# Shaping a nanobody against a CoA-binding domain

The target is a CoA-binding domain-containing protein from Ruminiclostridium sufflavum, possibly a single domain of it. Its binding site spans loops and helices, mixing hydrophobic patches with charged side chains.

Target sequence: MSGEKLLEEEMLEKRVWAVVGANQDPEKFGNRIYNKLKARGYEVYPVNPMYESIDGDKCYKDLSSLPVLPDVIDMVVSPKRGKAFIDEAASLGIRYIWLQPGTHDGGILKQIDELELQGVQACVLVALR

Starting nanobody (VHH) sequence: QVQLVETGGGLVQAGGSLRLSCAASGNISGFILRGWYRQAPGKQRELVAAIFIDGQPLYADSVQGRFTISRDNAKNAVYLQMNSLTPEDTAVYFCNAERNADEDTFEFTSYWGQGTQVTVSS

Numbering is sequential along each chain rather than by an antibody scheme. Every structure and outcome here is a computed prediction, not a laboratory measurement.

At the start, the binder's CDR1 and CDR2 face target F29, P101 and their surroundings. CDR3 stretches from target K28 past M50 to R81, while the framework meets target E27 and R32. Each mutant is built from the best design so far, the current lead, and compared with it.

## 1. Q56->E

In the Q56->E mutant, predicted binding is about as strong as in the current lead. Binder Q56, in CDR2, rests against target V126, whereas glutamate only grazes it. Binder F106 also loses touch with target G21 and N48. These contacts appear to matter little, and the starting design remains the lead.

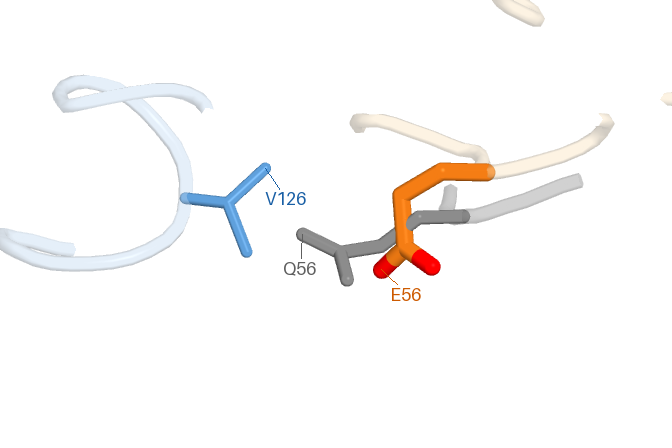
Q56->E beside target V126, with the old side chain gray, the new one orange and target residues blue. Each close-up shows one of several predicted models, with close polar atoms joined by dashes; the text follows the consensus of the predictions, so the two can differ.

## 2. E98->T

E98->T makes predicted binding deteriorate sharply. Binder E98, in CDR3, brushes target E27, K28 and F29; threonine keeps no steady contact. The hydrogen bond from binder S110 to target K28 disappears, as does the contact of binder F106 with target G21. Glutamate's reach and negative charge may help hold CDR3 near the lysine. E98 stays.

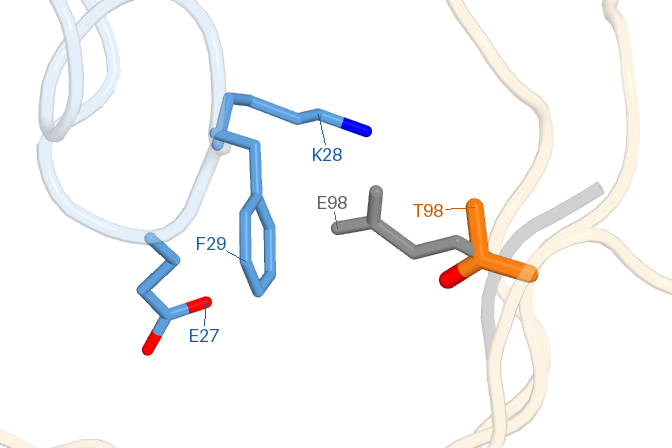
E98->T with target E27, K28 and F29.

## 3. I53->R, L58->F and F106->M

If you make I53->R, L58->F and F106->M together, predicted binding drops steeply. In the lead's CDR2, I53 skims target P101 and L58 lies against target L125 and V126. In CDR3, F106 nestles among target G21, N48, P49, M50, V77, R81 and F85.

The mutant cannot be placed reliably on the target, so there are no new contacts to interpret. Added charge, added bulk or the lost ring could each be responsible. None of these changes is kept.

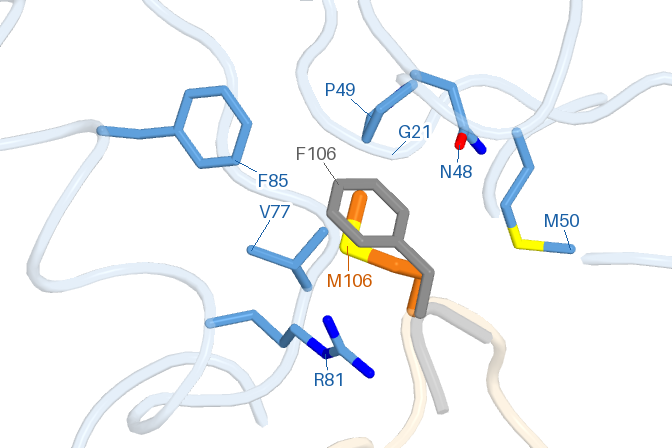
F106->M with target G21, N48, P49, M50, V77, R81 and F85.

## 4. L33->M

Following L33->M, the target is predicted to be bound better than by the current lead. This CDR1 position leans on target F29 both before and after, so the contacts alone do not explain the gain. Methionine is longer and more flexible than leucine and may fit the aromatic ring more snugly. This mutant becomes the lead.

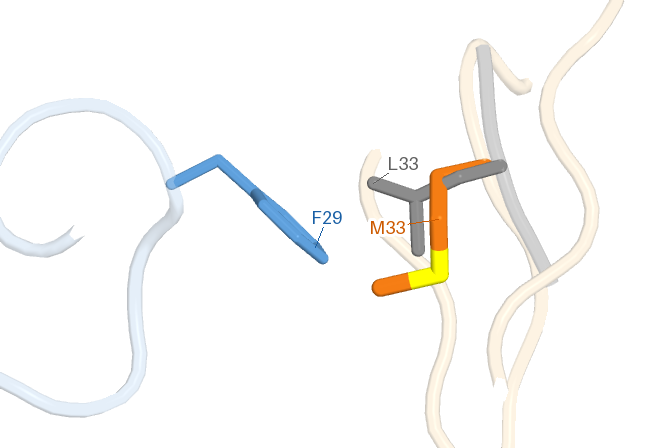
L33->M beside target F29.

## 5. F106->Y

With F106->Y in place, the binder is predicted to outperform the current lead. Tyrosine preserves this CDR3 position's packing against target P49, M50, V77, R81 and F85, and the contact with target N48 now includes a backbone hydrogen bond. Nearby, binder D104 gains a salt bridge to target R81.

The ring seems to preserve the fit while the loop settles into better polar contacts, though the hydroxyl's own role is unclear. Y106 joins M33 in the lead.

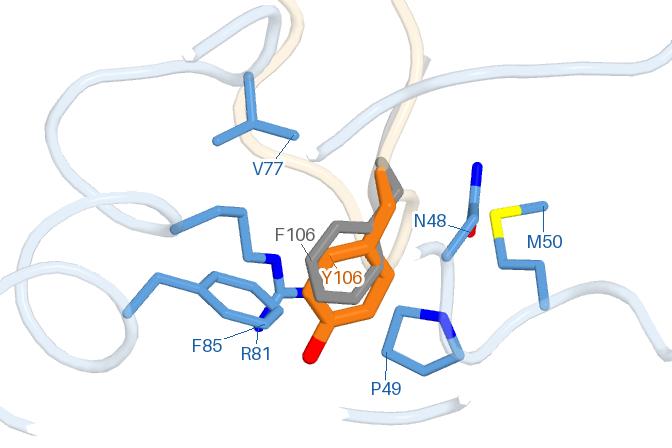
F106->Y with target N48, P49, M50, V77, R81 and F85.

## 6. I32->H

After I32->H, the binder is predicted to hold the target more loosely. In CDR1, isoleucine sits against target G102. Histidine touches both G102 and P101 and hydrogen-bonds to the P101 backbone, while binder E107 gains contact with target M50. However, binder E98 loses the hydrogen bond it makes to the target F29 backbone in the current lead. The polar ring may cost more to accommodate than its contacts repay. The change is dropped.

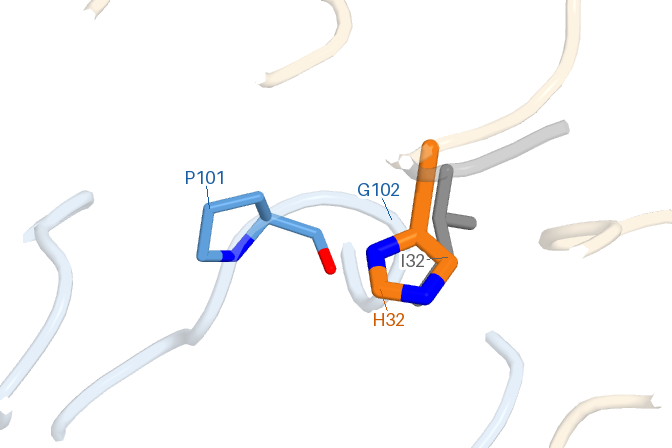
I32->H beside target P101 and G102.

## 7. F108->L

In the F108->L mutant, the computed interaction is far weaker than in the current lead. Binder F108, in CDR3, covers target V76, V77 and S78. Leucine retains the backbone hydrogen bond to target K28 but loses that packing. Binder D104 and T105 also lose their polar links to target R81, and binder E98 its bond to target F29.

Hydrophobicity alone seems insufficient: the broad ring probably braces the whole loop. F108 stays.

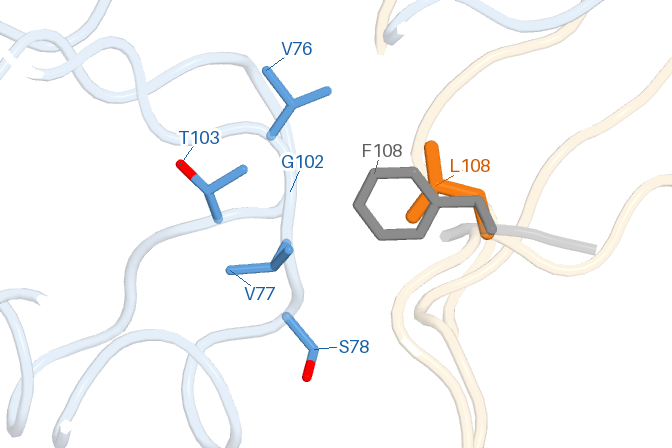
F108->L with target V76, V77, S78, G102 and T103.

## 8. F52->Y

F52->Y brings a large decline in predicted binding. Binder F52, in CDR2, fits among target F29, P101 and C123; tyrosine retains only P101. The pose shifts, bringing binder M33 to target P101 and framework L47 to target L125 and V126, while framework Y37 and R45 lose contacts with target E27.

This largely nonpolar patch may lack room or a partner for the hydroxyl. The same substitution that is predicted to help at binder position 106 is therefore not kept here.

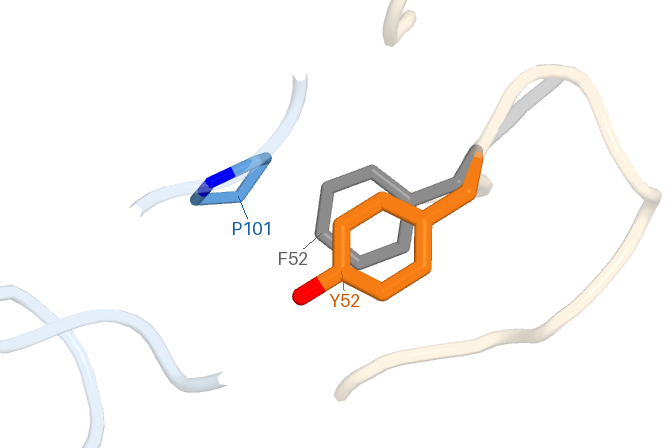
F52->Y beside target P101, with the old binder laid onto the new pose.

## 9. I32->V, P57->K and T105->S

If you make I32->V, P57->K and T105->S together, predicted binding goes up. In CDR1, the smaller valine still meets target G102. In CDR2, lysine grazes target V126 as proline does, and also brushes target R129. In CDR3, threonine's packing against target M50 and backbone hydrogen bond to target R81 fade to light contacts with serine.

Elsewhere, binder D54 gains contact with target P101, E103 with target K80, and D104 a backbone hydrogen bond to target R81, while binder Q56 leaves target V126. The benefit may come from neighbours settling, but no single change can be credited. All three enter the lead.

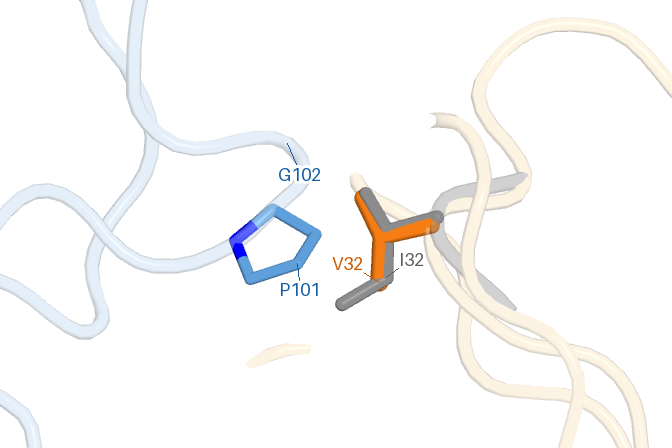
I32->V beside target P101 and G102.

## 10. N100->Y

Following N100->Y, the target is expected to be bound far less well than by the current lead. Binder N100, in CDR3, only skims target S78 and P79. Tyrosine presses against target V77 and S78 and hydrogen-bonds to their backbone.

Meanwhile, binder E98 loses its hydrogen bond to target F29, Y106 its bond to target N48, and E107 its packing against target Y51. The large ring probably wins its contacts by displacing the rest of CDR3. N100 stays.

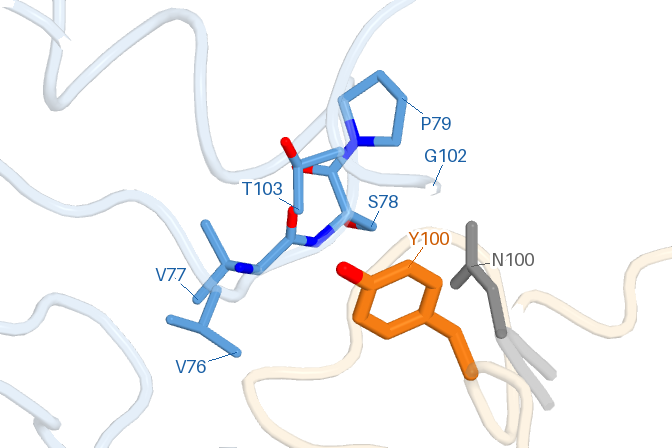
N100->Y with target V76, V77, S78, P79, G102 and T103.

## 11. E107->D

With E107->D in place, the binder is predicted to fall far short of the current lead. Binder E107, in CDR3, lies along target N23, M50 and Y51, forms a salt bridge with K28 and hydrogen-bonds to Y51. Aspartate keeps only the N23 contact. Binder D104 and Y106 lose their backbone hydrogen bonds, and framework Y37 its packing against target E27.

The charge is unchanged, so the shorter side chain probably cannot reach its partners. The lead keeps E107.

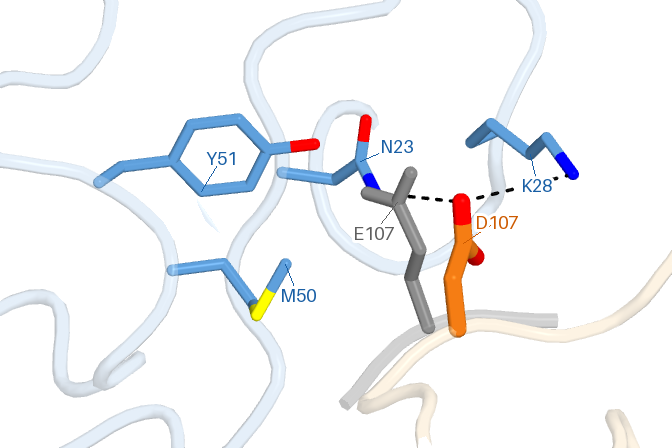
E107->D with target N23, K28, M50 and Y51.

## 12. Y106->N

After Y106->N, the binder is expected to hold the target much more loosely. Asparagine touches target M50 and hydrogen-bonds to R81, but gives up tyrosine's bond to N48 and its packing against P49, V77, R81 and F85. Binder S105 and E107 gain hydrogen bonds to target R81 and N23 respectively, while binder I53 slips from target P101 and E98 from target K28 and F29.

Scattered hydrogen bonds apparently cannot replace a ring that fills this pocket. Y106 stays.

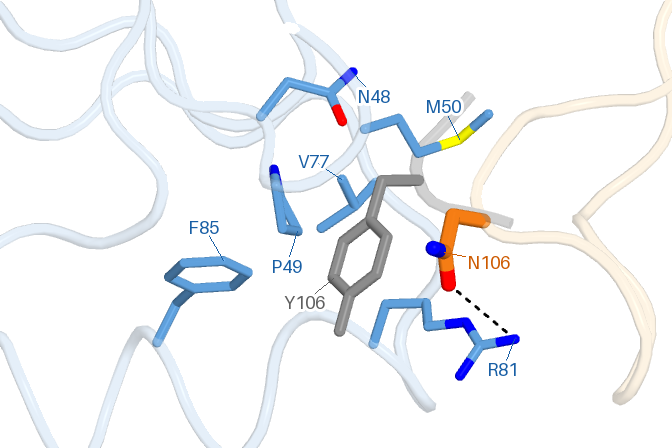
Y106->N with target N48, P49, M50, V77, R81 and F85.

## 13. E107->Y

In the E107->Y mutant, modelled binding is far weaker than in the current lead. Tyrosine retains contact with target M50 but loses glutamate's links to N23, K28 and Y51. Binder S110 picks up a hydrogen bond to target K28, yet binder Y37, I53 and E98 lose packing against target E27, P101 and K28 respectively.

Aspartate offers charge without reach, and tyrosine reach without charge. The position appears to need both, so E107 is retained.

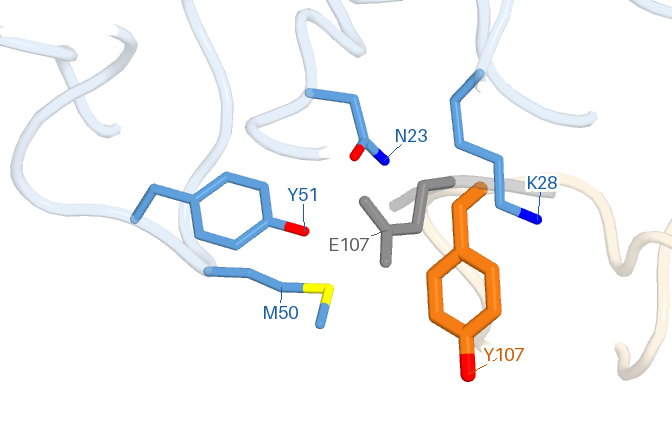
E107->Y with target N23, K28, M50 and Y51.

## 14. E103->G

E103->G causes predicted binding to deteriorate. Binder E103, in CDR3, lies against target K80 and forms a salt bridge with it. Glycine loses both interactions but preserves the backbone hydrogen bond to target R81. The missing charge pair probably explains the decline, perhaps along with greater loop flexibility. The lead is unchanged.

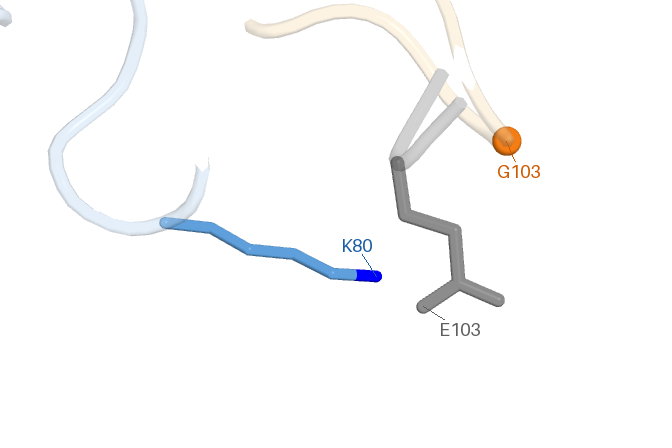
E103->G beside target K80.

## 15. V32->N, A50->G and F52->W

If you make V32->N, A50->G and F52->W together, predicted binding falls a long way. In CDR1, asparagine trades valine's packing against target G102 for a hydrogen bond to its backbone. In CDR2, glycine loses alanine's light touch on target F29, while tryptophan meets the same target F29, P101 and C123 as phenylalanine.

Binder Y37, L47 and I53 lose packing against target E27, R32 and P101 respectively. The larger ring might push the surfaces apart, but the three effects cannot be separated. None is carried forward.

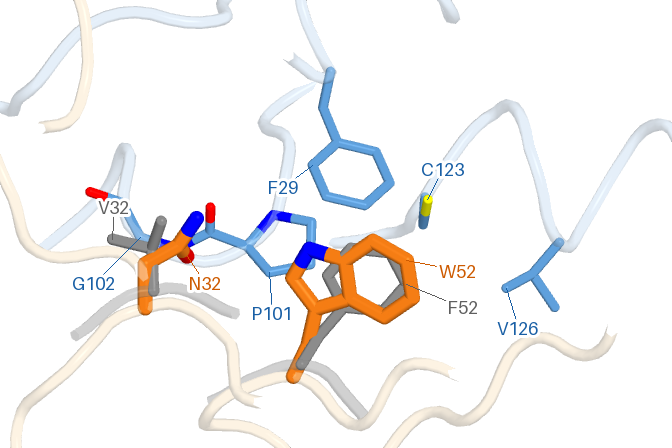
F52->W and V32->N with target F29, P101, G102, C123 and V126.

## What this target wants from a binder

The best design is mutant 9, carrying I32->V, L33->M, P57->K, T105->S and F106->Y. Its interface is confidently modelled, and it is predicted to bind far better than the starting nanobody.

Final sequence: QVQLVETGGGLVQAGGSLRLSCAASGNISGFVMRGWYRQAPGKQRELVAAIFIDGQKLYADSVQGRFTISRDNAKNAVYLQMNSLTPEDTAVYFCNAERNADEDSYEFTSYWGQGTQVTVSS

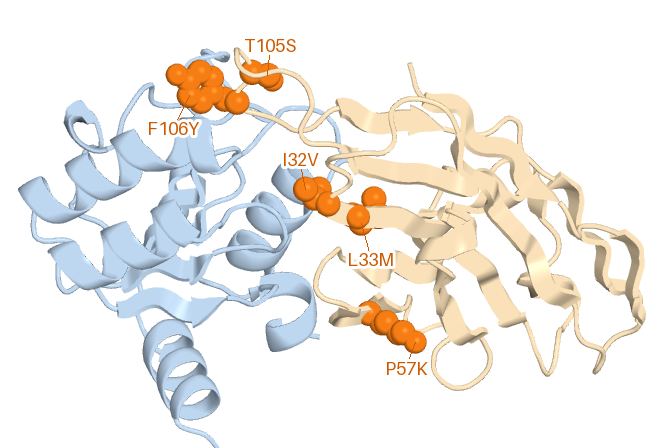
The final complex, with the target pale blue, the binder pale orange and side chains that differ from the start as orange spheres.

The predictions favor a CDR3 anchored by aromatic rings: Y106 in the pocket around target P49, M50 and F85, and F108 over target V76 to S78. Around them, they favor acidic residues that reach their partners: E107 for target K28 and Y51, E103 for target K80, and E98 near target K28 and F29. Binder D104 also pairs with target R81, though it is not varied.

In CDR1 and CDR2, the predictions favor nonpolar side chains: M33 against target F29, F52 between target F29, P101 and C123, and valine or isoleucine at position 32 against target G102. Binder position 56 accepts glutamine or glutamate.

They argue against shrinking the CDR3 rings, shortening or neutralizing its glutamates, placing a bulky ring at binder position 100, or adding a hydroxyl at 52 or histidine at 32. On this target, a new contact is worth little if it unseats those already holding the loops in place.